User: The target is a cupin domain-containing (S)-ureidoglycine aminohydrolase from Microcella: MPTTVLLRNAPEHAIAAFAPKPTTLTPGQSEGVTDVWAAPGVSPGPVEAGIWEATAGSFTATRDGYHEICYLVSGRVTLVEDGEDPLELQAGDLFVTPAGWRGVWHVHEPLRKVFVIIPTA

The starting design is a 68-residue minibinder: MLSSEELFEILSELAEEYGAEIDEDKGIVTFELEGVPLEINAKKTEMSEKVLQKLVDYIKKKYEEALQ

The predicted pose of the binder on its target:
Amino acid sequence: MPTTVLLRNAPEHAIAAFAPKPTTLTPGQSEGVTDVWAAPGVSPGPVEAGIWEATAGSFTATRDGYHEICYLVSGRVTLVEDGEDPLELQAGDLFVTPAGWRGVWHVHEPLRKVFVIIPTA
Amino acid sequence: MLSSEELFEILSELAEEYGAEIDEDKGIVTFELEGVPLEINAKKTEMSEKVLQKLVDYIKKKYEEALQ
């Protein structure tokens, strides 16, 4: 029976563990995630929702085979991407990095986002 | 995608312009953007030429702003 899946108070939620950011360009940068929901039985893969945080630093990122909807809960980041001037983002911003996106995230201060990952066909 | 050699060459030229750190043996170029280190290991980093061009422009902008 489907029921509401809830994480209370996203801004203050305590993420249990942080680990080194694999694609970091800043020594010591770490990230953490709390998974909230993954939709089983959705092809080509699960839709996922959760909360993510990273410490200040830069990292490379790609969106191979999925879109990611992001809402920034706290922090500031600059996205450096193909074909556009650097995009300055801050808490309160809602944005999408669509499938095929590639670039660098330059995180100015601890950055927390709510994310939804949507696989593509 | 750029080869490791192409990535290192482009980043090294930028680093020489602004006095940033180059480790030629390890293939690492290190910039500092608003107090946050950006250490690019050309042997381990995947980056397209177009994204690198935008990153170079951003790094230049930040170094020029710091000279103000």
């Amino acid at each position: 029976m489907p029921t509401t899946v809830l994480l209370r108070n996203a801004p203050e939620h305590a993420i249990a563990a942080f680990a080194p950011k694999p694609t970091t360009l800043t020594p010591g940068q770490s990230e953490g995630v709390t998974d909230v929901w993954a939709a089983p039985g959705v092809s080509p893969g699960p839709v996922e929702a959760g909360i993510w945080e990273a410490t200040a630093g830069s990292f490379t990122a790609t969106r191979d085979g999925y879109h990611e909807i992001c809402y920034l809960v706290s922090g500031r980041v600059t996205l450096v991407e193909d074909g556009e001037d650097p995009l300055e983002l801050q808490a309160g911003d809602l944005f999408v990095t669509p499938a095929g996106w590639r670039g660098v995230w330059h995180v100015h201060e601890p950055l927390r986002k709510v994310f939804v990952i949507i696989p593509t066909a | 995608m750029l080869s490791s050699e192409e990535l290192f060459e482009i980043l090294s030229e930028l680093a020489e312009e602004y006095g940033a750190e180059i480790d030629e043996d390890k293939g690492i170029v290190t910039f500092e953007l608003e107090g946050v280190p950006l250490e690019i290991n050309a042997k381990k980093t995947e980056m397209s030429e177009k994204v690198l061009q935008k990153l170079v422009d951003y790094i230049k902008k930040k170094y020029e702003e710091a000279l103000q």

Where do they meet?

Model: The binder's third strand runs beside a target loop, with backbone hydrogen bonds joining binder Pro37 to target Thr26 and binder Glu39 to target Leu25. Its second helix covers target Val80 and the acidic loop from Asp82 to Pro86. Binder Leu33, Val36 and Tyr58 gather around target His106. All structures and binding changes here are computed predictions, not measurements.

User: Each round edits the parent, the best design so far. What does binder glutamate 39 to valine do?

Model: Predicted affinity falls. Glu39 pairs with the backbone of target Leu25 and rests against Pro27. The variant has no reliable placement, so the contacts leave the loss unexplained.

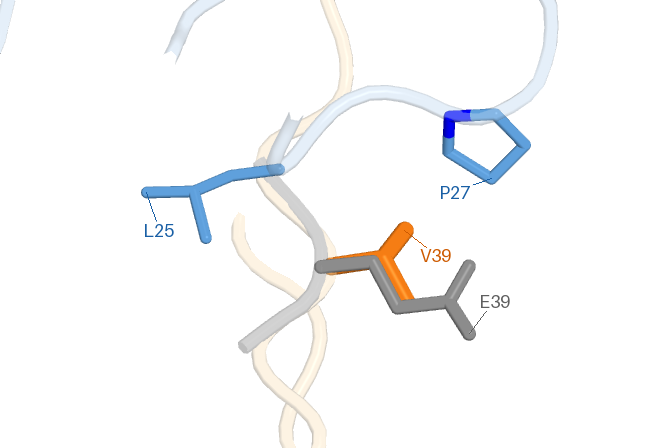
Glutamate 39 to valine, with the old side chain gray, the new one orange, and target Leu25 and Pro27 blue. Each close-up shows one of several predicted models, with close polar atoms joined by dashes; the text goes by what most predictions agree on, which may be fewer bonds.

User: And glutamate 46 to asparagine?

Model: This is predicted to weaken binding. Glu46, in a binder loop, only grazes target Thr60, which hardly explains why the variant's position becomes uncertain.

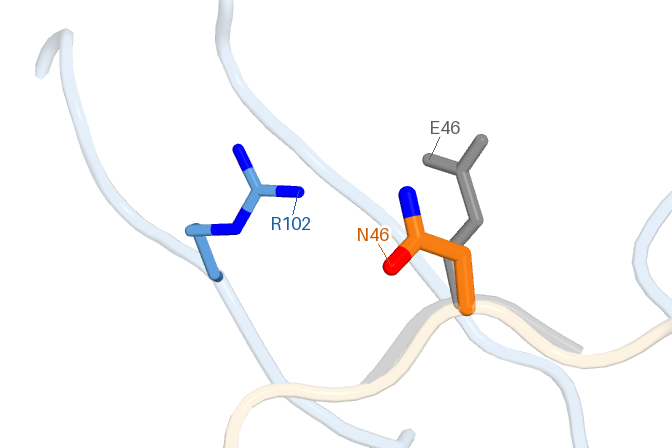
Glutamate 46 to asparagine, with target Arg102.

User: What about leucine 38 to isoleucine with glutamate 46 to tryptophan?

Model: Predicted affinity is lower. On the third strand, Ile38 keeps leucine's contact with target Leu25 and adds Ser58 and His106, while binder Trp46 finds no lasting partner. Either edit could be responsible.

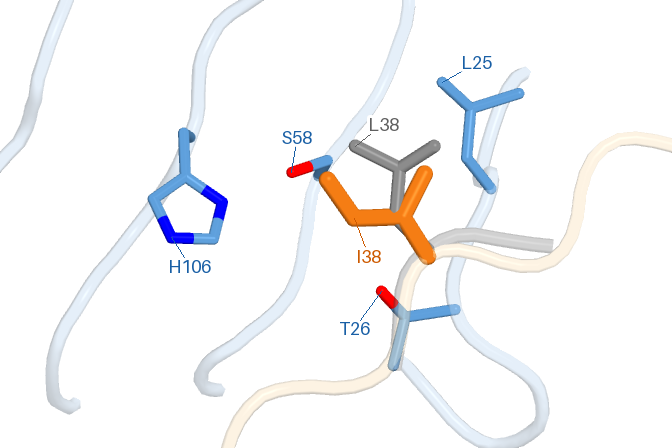
Leucine 38 to isoleucine, with target Leu25, Thr26, Ser58 and His106.

User: Leucine 38 to tyrosine?

Model: Predicted affinity falls sharply, and no dependable binding arrangement emerges. Leucine lies against target Leu25, where a large aromatic ring may not fit.

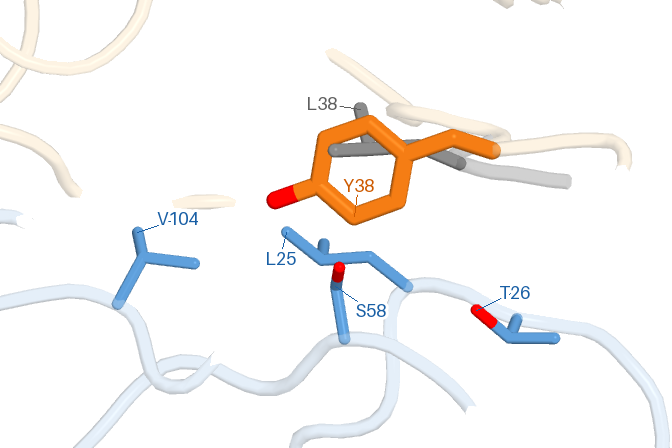
Leucine 38 to tyrosine, overlaid on the parent's pose, with target Leu25, Thr26, Ser58 and Val104.

User: Leucine 38 to valine?

Model: Predicted affinity rises, and this becomes the parent. Val38 still touches target Leu25 and also meets Ser58. Valine is compact and branches near the backbone, a shape that favors strands and probably suits this space.

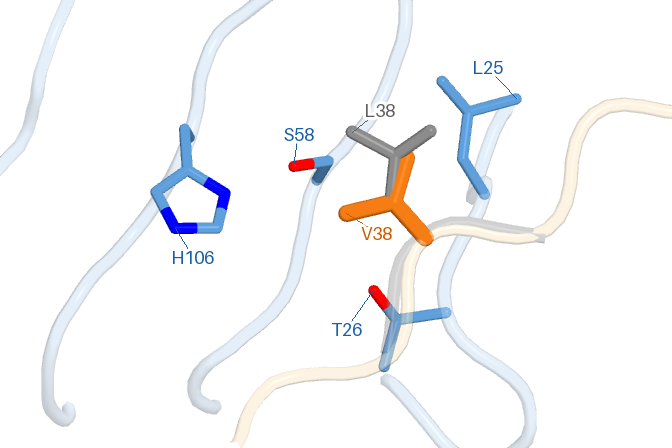
Leucine 38 to valine, with target Leu25, Thr26, Ser58 and His106.

User: How does glutamate 39 to lysine fare?

Model: It is predicted to be very damaging. Glutamate sits by target Leu25 and Pro27, whereas the lysine variant cannot be placed reliably. The charge reverses, but neither target residue is charged, so these contacts offer no clear cause.

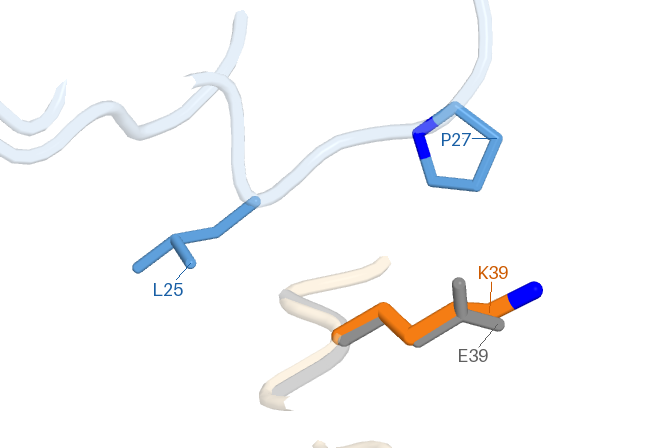
Glutamate 39 to lysine, overlaid on the parent's pose, with target Leu25 and Pro27.

User: Leucine 55 to methionine, in the second helix?

Model: Predicted affinity is lower. Leucine just brushes target Val80 and Val104, while methionine presses against both and reaches His106. Binder Glu34 also gains a salt bridge to target Arg76. However, binder Leu33 and Val36 lose their hold on His106, suggesting that the longer side chain displaces more useful packing.

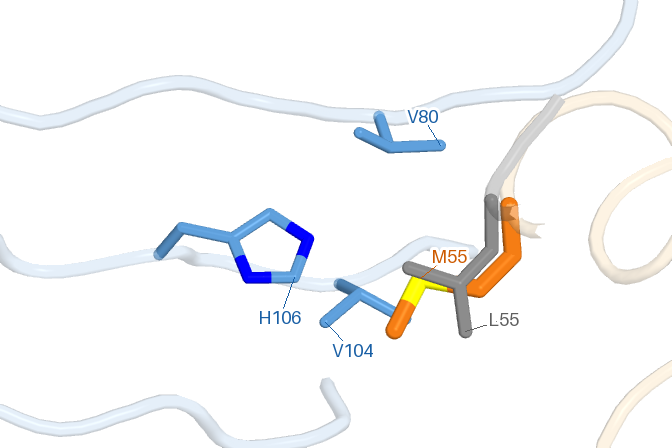
Leucine 55 to methionine, with target Val80, Val104 and His106.

User: Isoleucine 40 to glycine?

Model: This is predicted to weaken binding greatly, leaving the complex poorly defined. Ile40 makes only slight contact with target Leu25, so its main job may be supporting the third strand, which flexible glycine would do badly.

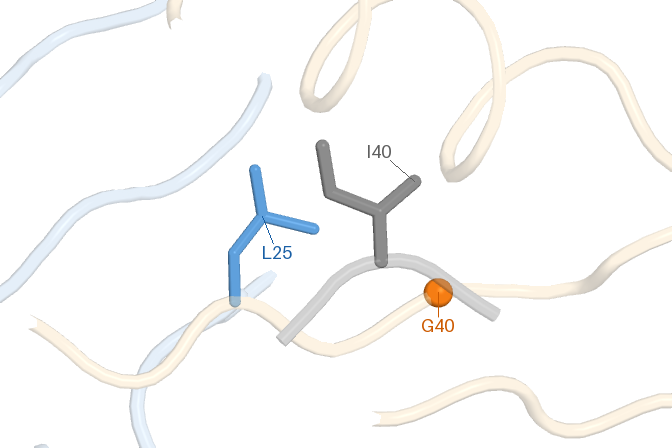
Isoleucine 40 to glycine, overlaid on the parent's pose, with target Leu25.

User: Lysine 54 to tyrosine together with tyrosine 58 to phenylalanine?

Model: Predicted affinity is much lower, with no trustworthy placement. In the parent's second helix, Lys54 touches target Glu84 and forms a salt bridge with Asp85, while Tyr58 covers target Thr78, Val80, Pro86 and His106. The pair removes a complementary charge at one position and a hydroxyl at the other, and their effects cannot be separated.

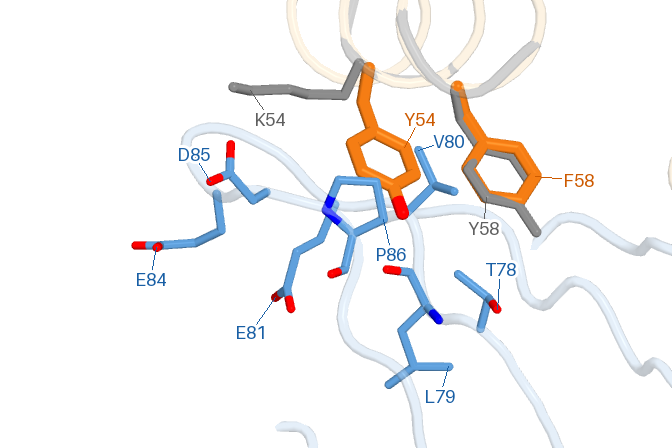
Lysine 54 to tyrosine and tyrosine 58 to phenylalanine, overlaid on the parent's pose, with target Thr78, Val80, Glu84, Asp85 and Pro86.

User: Leucine 33 to tyrosine with valine 51 to glutamate?

Model: The pair is predicted to be highly damaging, and the binder's position becomes unclear. Leu33, on the second strand, meets target His106, and helical Val51 meets target Asp82 and Gly103. Glutamate might be repelled by Asp82, or tyrosine might crowd His106.

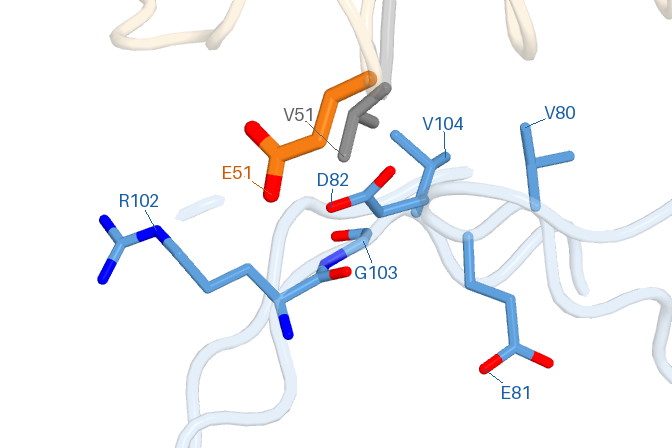
Valine 51 to glutamate, overlaid on the parent's pose, with target Val80, Asp82, Arg102 and Gly103.

User: Methionine 47 to valine?

Model: Predicted affinity falls steeply. This binder loop residue only skims target Thr60 and Val104, yet the variant has no convincing fit. Such light contacts do not account for the size of the loss.

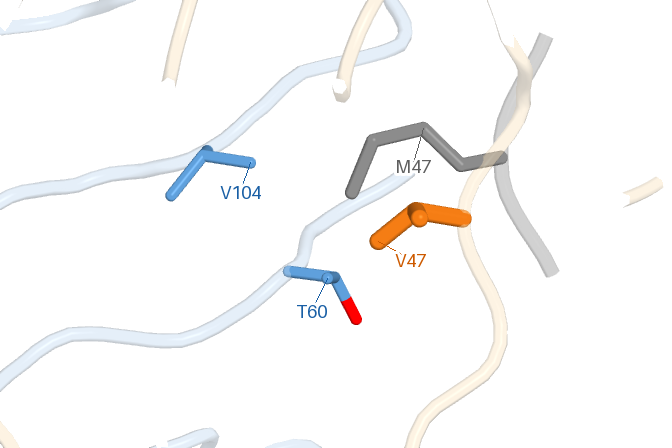
Methionine 47 to valine, with target Thr60 and Val104.

User: Glutamate 39 to valine, now with isoleucine 40 to valine?

Model: Together they are predicted to strengthen binding, and both join Val38 in the parent. Val39 keeps the backbone bond to target Leu25 and the contact with Pro27, while Val40 sits more fully against Leu25 than isoleucine does. Val39 alone lowers predicted affinity in the starting design, so its effect may depend on its neighbors, or Val40 may outweigh its cost.

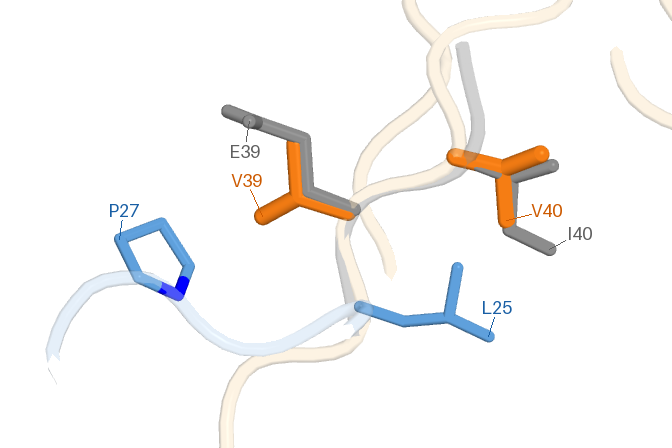
Glutamate 39 to valine and isoleucine 40 to valine, with target Leu25 and Pro27.

User: Glutamate 34 to proline with valine 36 to isoleucine?

Model: Predicted affinity is far lower, and the docking is uncertain. In the parent, loop residue Glu34 grazes target His108, and Val36 on the third strand meets target Ala56, Gly57 and His106. Proline restricts the backbone and isoleucine adds bulk, but this round alone cannot say which matters.

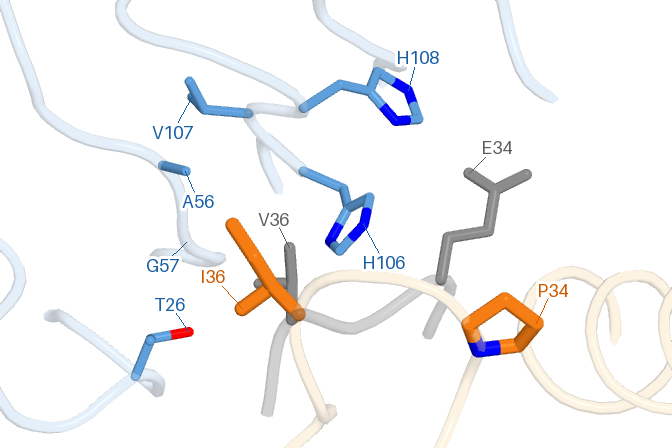
Glutamate 34 to proline and valine 36 to isoleucine, overlaid on the parent's pose, with target Ala56, Gly57, His106 and His108.

User: And valine 36 to isoleucine alone?

Model: Predicted affinity is higher, so Ile36 is carried forward. It keeps target Gly57 and His106 and trades Ala56 for His108, perhaps through its extra reach. That points to proline as the previous round's problem, possibly because it distorts the binder's loop.

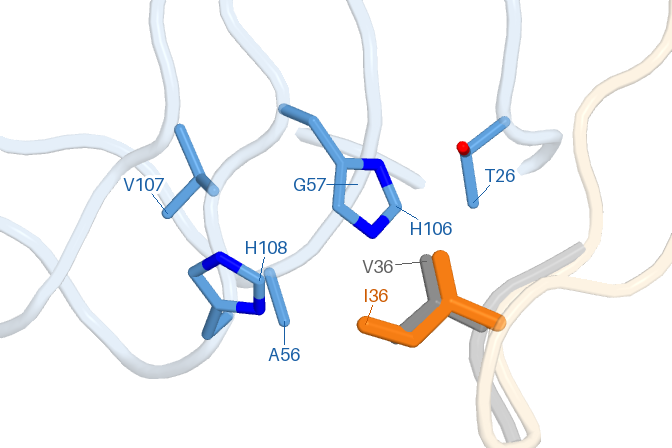
Valine 36 to isoleucine, with target Ala56, Gly57, His106 and His108.

User: Methionine 1 to phenylalanine with leucine 33 to phenylalanine?

Model: These are predicted to weaken binding severely, with no clear bound arrangement. Met1, at the binder's tip, lightly touches target Arg102, and Leu33 leans on target His106. A ring at position 33 may again be too bulky, although neither round isolates it.

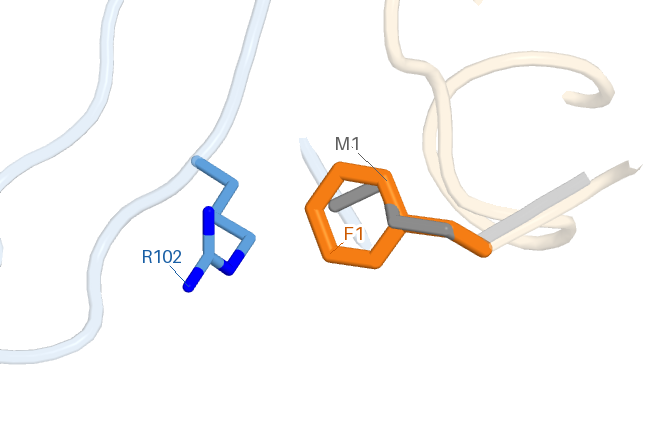
Methionine 1 to phenylalanine, overlaid on the parent's pose, with target Arg102.

User: Lysine 54 to histidine?

Model: Predicted affinity falls a long way, and the placement is unreliable. In this parent, Lys54 lies along target Gly83 and Glu84. Histidine, shorter and mostly neutral, probably complements that acidic loop less well.

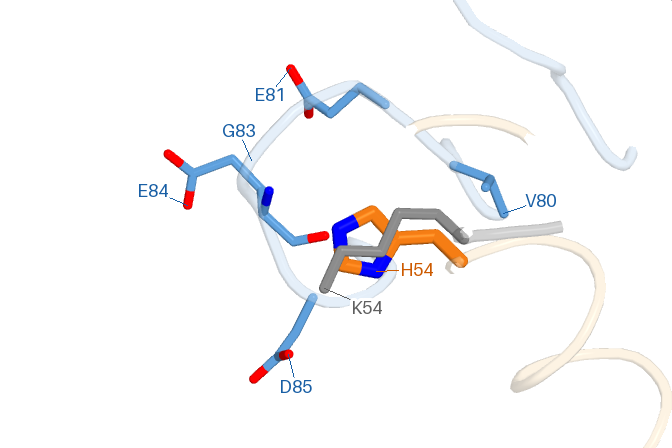
Lysine 54 to histidine, with target Val80, Glu81, Gly83, Glu84 and Asp85.

User: Which design is best overall?

Model: The one combining valine 36 to isoleucine, leucine 38 to valine, glutamate 39 to valine and isoleucine 40 to valine. Its predicted affinity is much higher than the starting design's, and its interface is modelled with confidence.

Its sequence is: MLSSEELFEILSELAEEYGAEIDEDKGIVTFELEGIPVVVNAKKTEMSEKVLQKLVDYIKKKYEEALQ

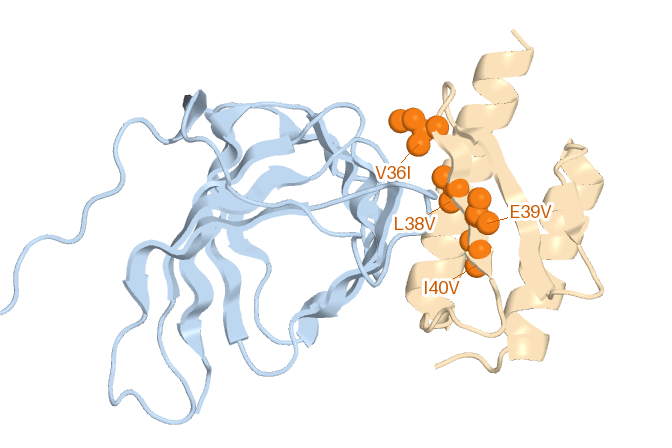
The final complex, with the target pale blue, the binder pale orange, and side chains that differ from the start as orange spheres.

User: What does this target want from a binder?

Model: The predictions favor a strand that hydrogen-bonds to target Thr26 and Leu25 through the backbone of binder positions 37 and 39. Its preferred side chains are branched and nonpolar: isoleucine at 36 against target His106 and His108, and valines together at 38 to 40 along target Leu25, Pro27 and Ser58.

They also favor keeping binder Leu33 on target His106, binder Tyr58 over target Val80 and Pro86, and Met47 in the binder's loop. Facing the target's acidic loop, the best design retains small, nonpolar Val51 and positively charged Lys50 and Lys54.

On the binder, they argue against tyrosine at 38, lysine at 39, glycine at 40, proline at 34, asparagine at 46 and histidine at 54. Rings at 33 and glutamate at 51 are suspect, though seen only in paired edits. Extra contact is not enough in itself, since methionine at 55 touches more of the target yet lowers predicted affinity.